# Side-chain swaps in a minibinder against YtfE

The target is YtfE, a bacterial iron-sulfur cluster repair protein. Its site is mostly helical, mixing nonpolar and polar side chains beside a loop.

Target sequence: MPGPVEILMHEHRIIERALRALRGVCQRFEKGEAVPADVPVRLVEFIQTFADRCHHGKEEKHLFPALEERGVPRDGGPIGVMLYEHELGRGFVREMAEAASAYARGESAAAARFVNAAQQYMDLLAQHIYKEDNVLFQIAQSVLDAPAKTGLAEAFEREEAALGLGTHEQYETLAGELERAWAT

The starting binder, 63 residues long: MKKTKKEKVDAIMEIVKKYKKKIPKKFLEPYAIFFVFDENPDLPLEDQKELVEEVRKEFKKRQ

Folding the sequences together gives this model.
Amino acid sequence: MPGPVEILMHEHRIIERALRALRGVCQRFEKGEAVPADVPVRLVEFIQTFADRCHHGKEEKHLFPALEERGVPRDGGPIGVMLYEHELGRGFVREMAEAASAYARGESAAAARFVNAAQQYMDLLAQHIYKEDNVLFQIAQSVLDAPAKTGLAEAFEREEAALGLGTHEQYETLAGELERAWAT
Amino acid sequence: MKKTKKEKVDAIMEIVKKYKKKIPKKFLEPYAIFFVFDENPDLPLEDQKELVEEVRKEFKKRQ
Repeated sequence: MPGPVEILMHEHRIIERALRALRGVCQRFEKGEAVPADVPVRLVEFIQTFADRCHHGKEEKHLFPALEERGVPRDGGPIGVMLYEHELGRGFVREMAEAASAYARGESAAAARFVNAAQQYMDLLAQHIYKEDNVLFQIAQSVLDAPAKTGLAEAFEREEAALGLGTHEQYETLAGELERAWAT
Repeated sequence: MKKTKKEKVDAIMEIVKKYKKKIPKKFLEPYAIFFVFDENPDLPLEDQKELVEEVRKEFKKRQ
């Protein structure tokens, strides 16, 4: 069974595939090109479910409290900044979702609105993931003992199961499909 | 107008000094890496990563 940091870092690799697809879609929109009407909606669905509800949920509900219990401050350090960036990212994703829905309905300004929100999200997430991989998760490896790591991995499996049977795997597959179709 | 790469590293290391007695020594380098981003939010990610590598080098010199 992989440890909790390994699980989260693997999920970062999956999220990065979807971000590459998102960037490719944005580049097409910037050139005045269209994509199938459901593509922005599917990207948003991936982000809201896999990246936010599940991945950030694992961090907020389980990882960050476990680190706080072990002396990593909630405020004045990485945990507080990550929590703030999760909320900021949620704001950009709400804008992306509204624009994606408008695009699916054929509204003429929707692609530009989608690009604007998505570029802010991608810039935020790239920096966010790097800081987690290279700062916060290194702290986690140094303060979590084996029982804590086992308990976190089990909690993460419950969060994945809460999405529904096979849903986490379906989103992993979707990220790869979106990357193959849209990444440049 | 722009700080040099060395000046940015020096600023990060000065911030780290403030934490030297507040957090375990093993966290100083991770916190310094965090401060690269916090202190340079407008740099492109690749420039932030380059600065991170310079900060890592500075910590190596001190070992």

All structures and outcomes here are model predictions, untested by experiment. Each round makes one or more swaps in the binder and compares the result with the parent, the best design so far.

## Round 1: Y to F at position 31

Does Y to F at position 31 compromise binding relative to the parent? Yes, it is predicted to. On the binder's second helix, Y31 rests against target P78. F31 keeps that contact and adds target G77, so the contacts do not explain the cost of removing the hydroxyl. The parent stays.

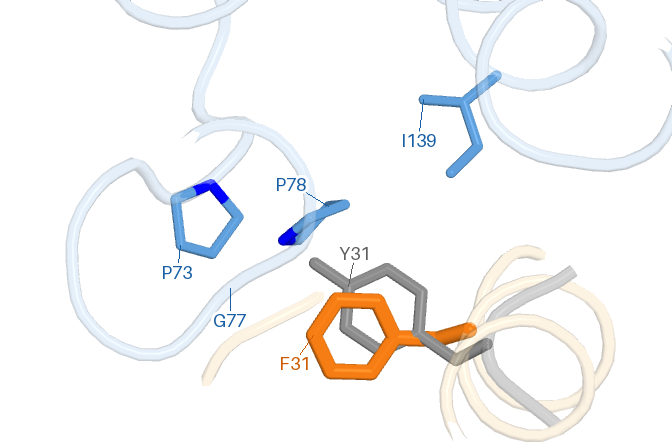
Y to F at position 31 near target G77 and P78, with the old side chain gray, the new one orange and target residues blue. Here and below, any dashes link polar atoms that lie close in one sampled model; the description keeps to bonds found in a majority of the models.

## Round 2: F to L at position 34, F to E at 37, R to K at 56

Do these swaps improve binding? No, predicted binding is far worse. In the parent's second helix, F34 covers target P78, V81, K131 and V135, while F37 lies against target Q127, Y130 and K131. R56, on the third helix, only grazes target N134. The variant cannot be placed reliably. Losing both rings is a plausible cause, though no swap is isolated.

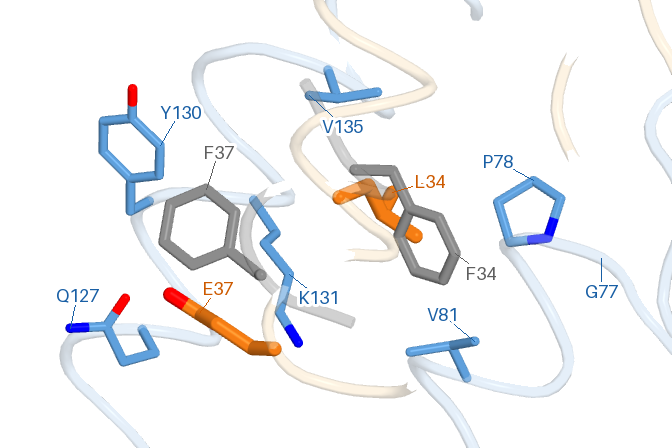
F to L at position 34 and F to E at 37, with target P78, V81, Y130, K131 and V135.

## Round 3: P to L at position 30

Should I prioritize P to L at position 30 when choosing binders to make? Yes, predicted binding rises. P30 touches target V135 and I139, whereas L30 meets V135 and Q138, and binder F27 gains target S142. Leucine reaches farther and restores a backbone NH, which may suit the second helix. This becomes the parent.

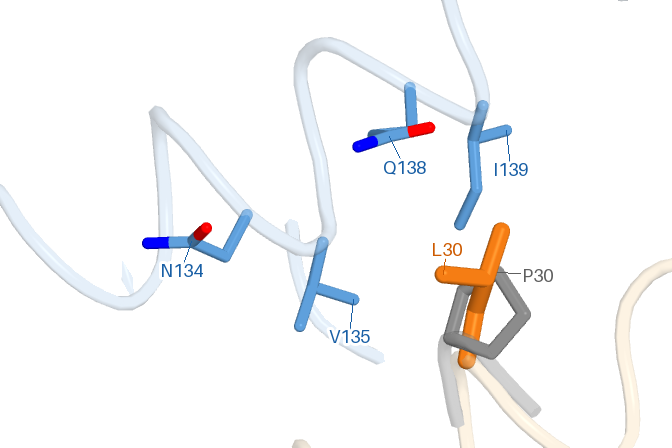
P to L at position 30, with target V135, Q138 and I139.

## Round 4: L to M at position 30, Q to L at 48

Would this pair bind any differently from the parent? Yes, more strongly, by prediction. Flexible M30 leaves target Q138 for a nonpolar patch of P78, V135, L136 and I139, while binder F27 trades target S142 for G71 and V72. On the third helix, Q48 hydrogen-bonds to target Q127, which L48 merely brushes. Better nonpolar packing may outweigh that lost bond. Both swaps carry forward.

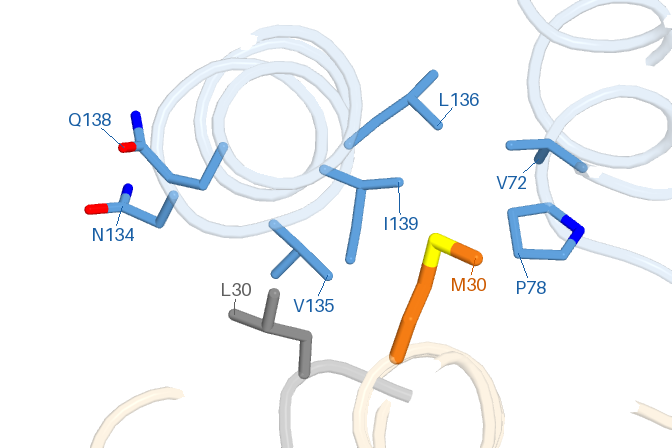
L to M at position 30, with target P78, V135, L136 and I139.

## Round 5: F to H at position 27

Does F to H at position 27 compromise binding? Yes, the predicted loss is large. F27, on the second helix, spans target G71, V72, P73, I139 and V143. The more polar H27 contacts only target S142, forming a hydrogen bond that apparently cannot replace the packing in this parent.

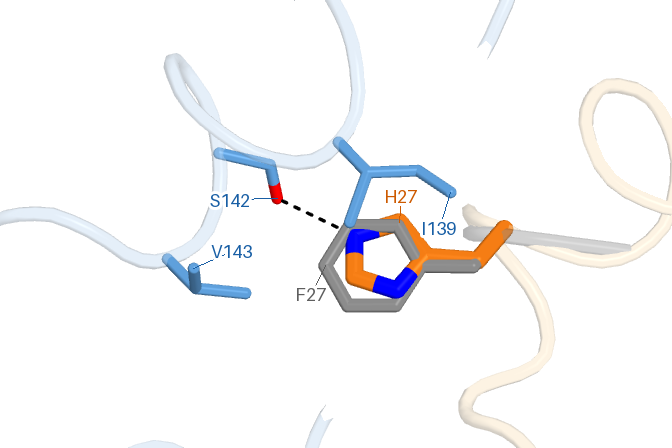
F to H at position 27 near target I139, S142 and V143, with the old binder laid onto the new pose.

## Round 6: K to A at position 20, K to H at 21, F to H at 27

Do these swaps improve binding? No, computed binding is much worse. Positions 20 and 21, on the first helix, make no lasting target contact before or after. H27 touches target I139 and bonds to S142 but again loses the target's loop, and binder M30 slips off target P78. The parent keeps F27.

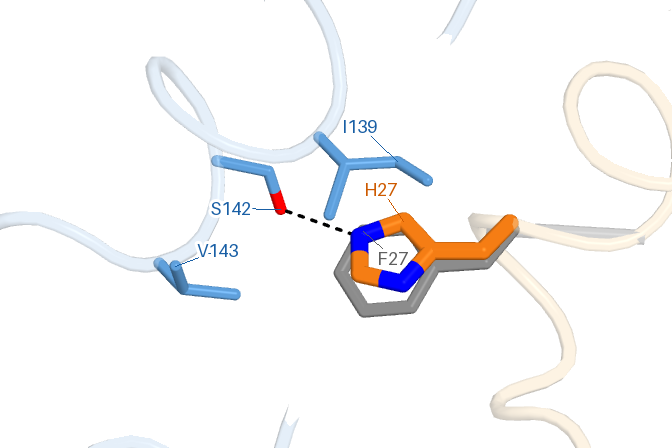
F to H at position 27 beside target I139, S142 and V143, with the old binder overlaid on the new pose.

## Round 7: F to H at position 27, M to L at 30, D to E at 38

Should I prioritize this combination? Yes, binding is expected to rise. H27 again leaves the target's loop for I139 and S142, and binder K26 now also hydrogen-bonds to S142. L30 gives up target P78 and L136, settling against V135, Q138 and I139. On the second helix, D38 hardly reaches target V81. The longer E38 packs against it and forms a salt bridge with target K131, despite the like charge of target E85 nearby.

Since H27 fares badly alone, its value seems to depend on its partners, whose separate contributions are unknown. All three swaps enter the parent.

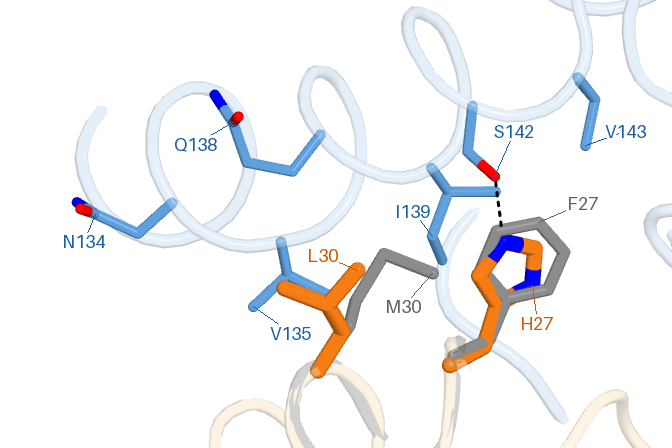
F to H at position 27 and M to L at 30 near target V135, Q138, I139 and S142, with the old binder laid onto the new pose.

## Round 8: I to L at position 33, L to A at 43

Would this pair bind any differently? Yes, more weakly, in the model. I33, on the second helix, rests on target V135, which the differently branched L33 only skims. Loop position 43 grazes target Q127 either way. Looser packing at V135 may contribute, and neither swap is kept.

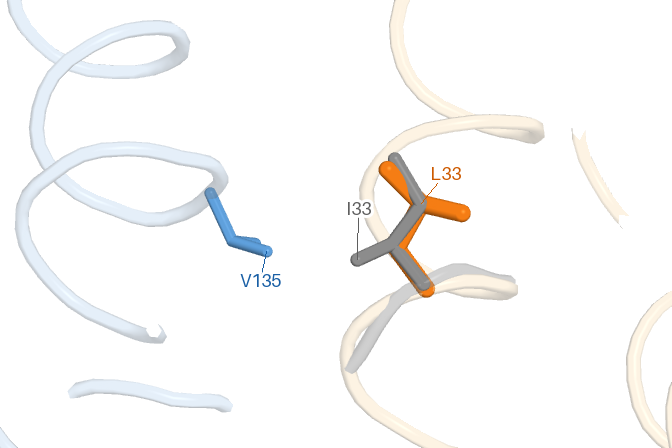
I to L at position 33, with target V135.

## Round 9: K to I at position 5

Does K to I at position 5 compromise binding? No, it is predicted to roughly match the parent. Neither residue at this first-helix position holds a target contact, which probably explains the indifference. K5 stays.

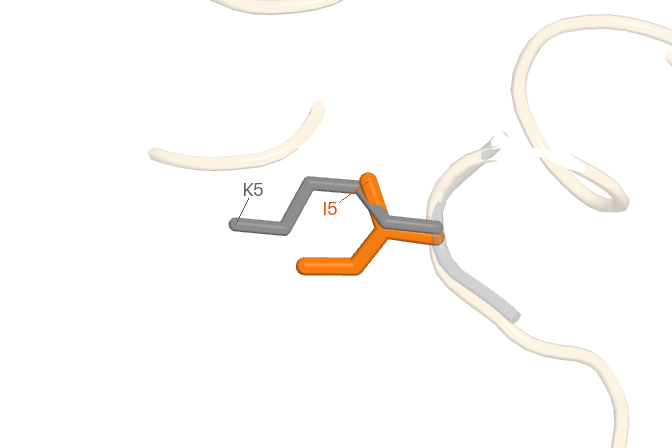
K to I at position 5, with no target residue close enough to draw.

## Round 10: L to W at position 30, Y to M at 31, F to H at 37

Do these swaps improve binding? No, they are predicted to make it far worse. They replace L30 against target V135, Q138 and I139, Y31 against P78 and I139, and F37 against Q127, Y130 and K131. No dependable pose emerges, so crowding by tryptophan or lost packing remain guesses. The parent stands.

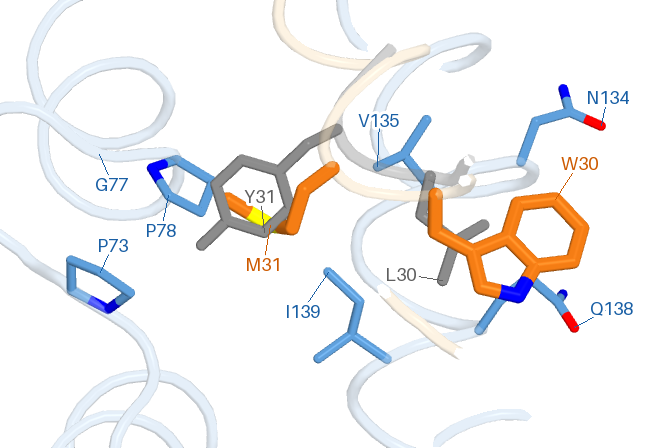
L to W at position 30 and Y to M at 31, with target P78, V135, Q138 and I139.

## Round 11: E to Q at position 38, R to W at 56

Should I prioritize this pair? No, predicted binding falls. Q38 still touches target V81, but a neutral hydrogen bond replaces the salt bridge to target K131. W56 loses arginine's faint contact with target N134. The charge pair may be worth the proximity to target E85, though either swap could be responsible.

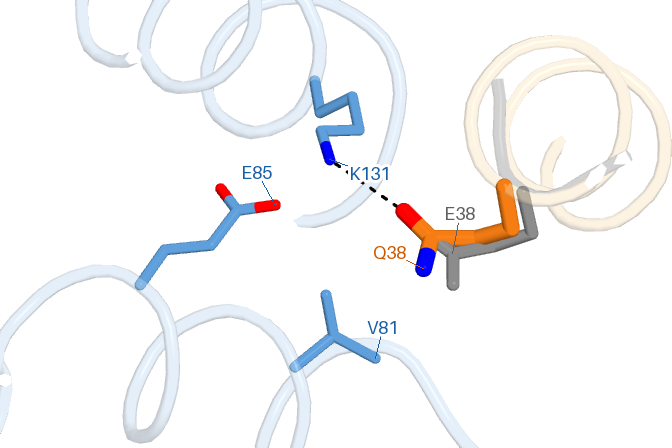
E to Q at position 38, with target V81, E85 and K131.

## Round 12: F to N at position 34, F to L at 37

Would this pair bind any differently? Yes, far more weakly, by prediction. Small, polar N34 retains only target V135 from phenylalanine's broad footprint, and L37 keeps target Y130 and K131 but loses Q127. Binder E38's salt bridge and K26's hydrogen bond also vanish, suggesting that the rings help seat the whole helix. Both phenylalanines stay.

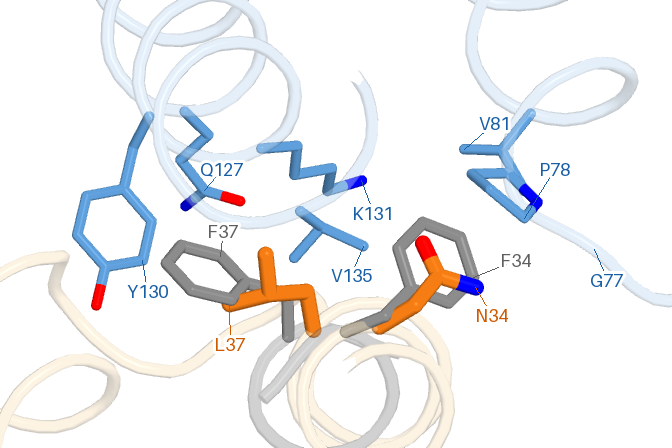
F to N at position 34 and F to L at 37, with target P78, V81, Q127, Y130, K131 and V135.

## Round 13: F to T at position 34, K to T at 49

Does this pair compromise binding? Yes, severely, in the prediction. T34 touches target V81 but lets go of G77, P78, K131 and V135. Position 49, on the third helix, meets target Y130 with either residue. The missing ring is the likelier cause, and the parent stays.

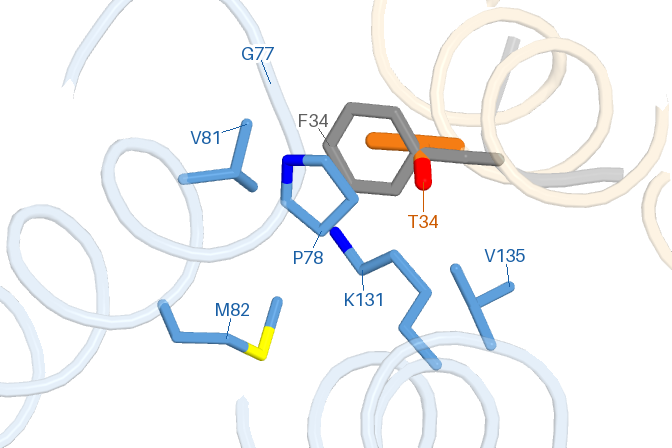
F to T at position 34, with target G77, P78, V81, K131 and V135.

## Round 14: H to N at position 27, L to N at 30, F to W at 37

Do these swaps improve binding? No, modelled binding is far worse, and the variant's placement is uncertain. Asparagines replace the residues covering target I139, and a larger ring replaces the one against target Y130. Added polarity, added bulk or both could be responsible. None is kept.

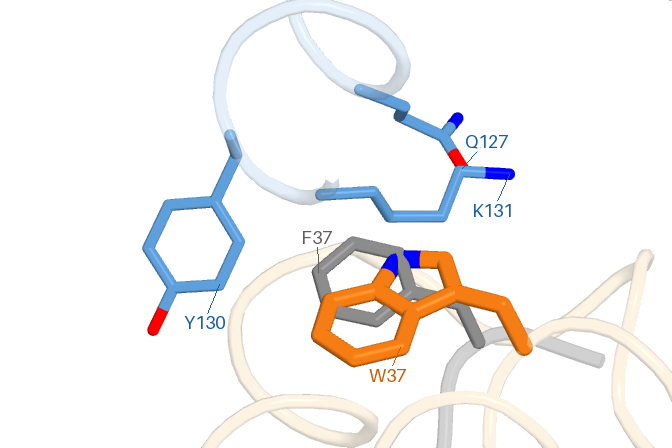
F to W at position 37, with target Q127, Y130 and K131.

## Round 15: L to M at position 30, E to T at 38, V to I at 52

Should I prioritize this combination? No, predicted binding falls sharply. M30 keeps target Q138 and I139 but loses V135. Short, neutral T38 reaches neither target V81 nor K131. On the third helix, I52 packs against target Y130, which valine only grazes, yet this apparently cannot offset the losses. Methionine belongs to an improvement in round 4, so its fit may depend on context.

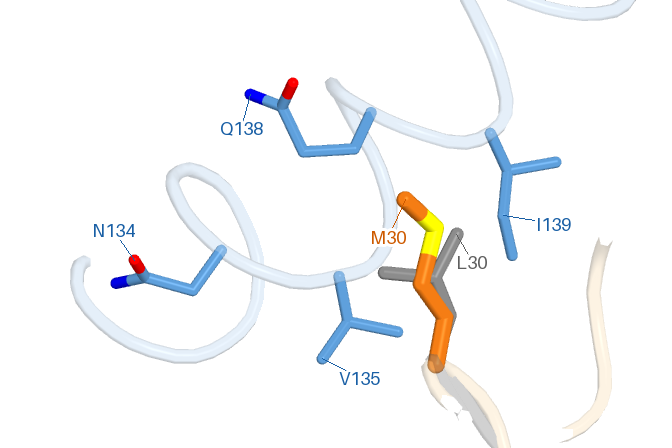
L to M at position 30, with target V135, Q138 and I139.

## Round 16: F to Y at position 37

Would F to Y at position 37 change binding? Yes, it is predicted to be much weaker. Y37 keeps target Y130 and K131 but loses Q127, and binder L45 leaves target A126 and Q127. Binder Y19 and I23 meanwhile reach the target's loop. The hydroxyl may fit poorly and tilt the binder. F37 stays.

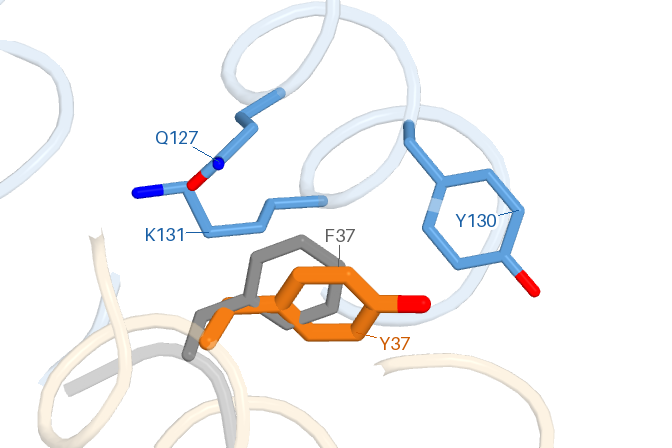
F to Y at position 37, with target Q127, Y130 and K131.

## Round 17: Y to V at position 31

Does Y to V at position 31 compromise binding? Yes, the computed loss is large. Y31 bridges target P78 and I139, while V31 holds no target contact, probably because it is too short. Binder F34 also loses target G77. Y31 stays.

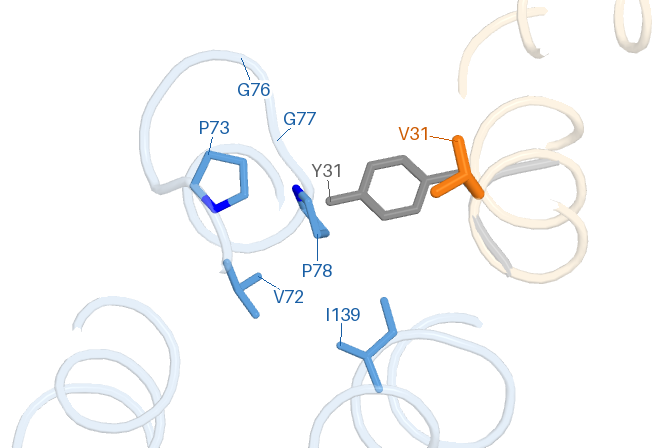
Y to V at position 31, with target G77, P78 and I139.

## The best design

The round 7 design is best overall, with a confidently modelled interface and far better predicted binding than the start. It carries F to H at position 27, P to L at 30, D to E at 38 and Q to L at 48.

Its sequence: MKKTKKEKVDAIMEIVKKYKKKIPKKHLELYAIFFVFEENPDLPLEDLKELVEEVRKEFKKRQ

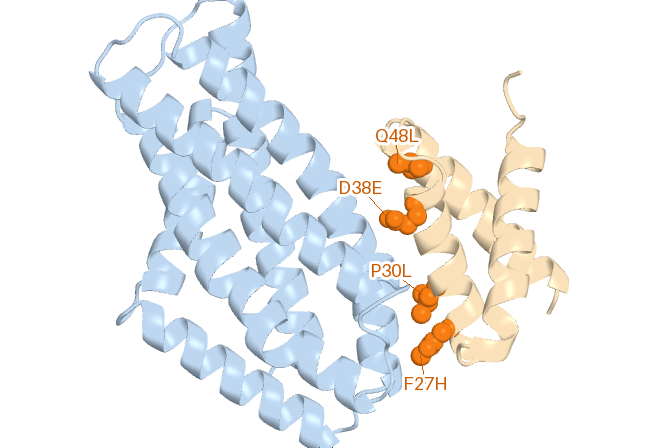
The whole final complex, with the target pale blue, the binder pale orange and side chains that differ from the start as orange spheres.

## What this target wants from a binder

The predictions favor an interface carried by the binder's second helix, with F34 over target P78, V81 and V135, F37 against Q127, Y130 and K131, and Y31 across P78 and I139. Around these rings, they favor nonpolar L30 and I33 against target V135, and a long acidic side chain at 38 to reach target K131. Binder K26 and H27 supply hydrogen bonds to target S142, although histidine is favored only alongside L30 and E38. On the third helix, L45 and K49 support the edge at target A126, Q127 and Y130.

The predictions argue against shrinking the ring at 31 or removing its hydroxyl, and against adding a hydroxyl at 37. Every variant that replaces F34, F37 or E38 is also predicted to bind worse, though most carry other swaps too.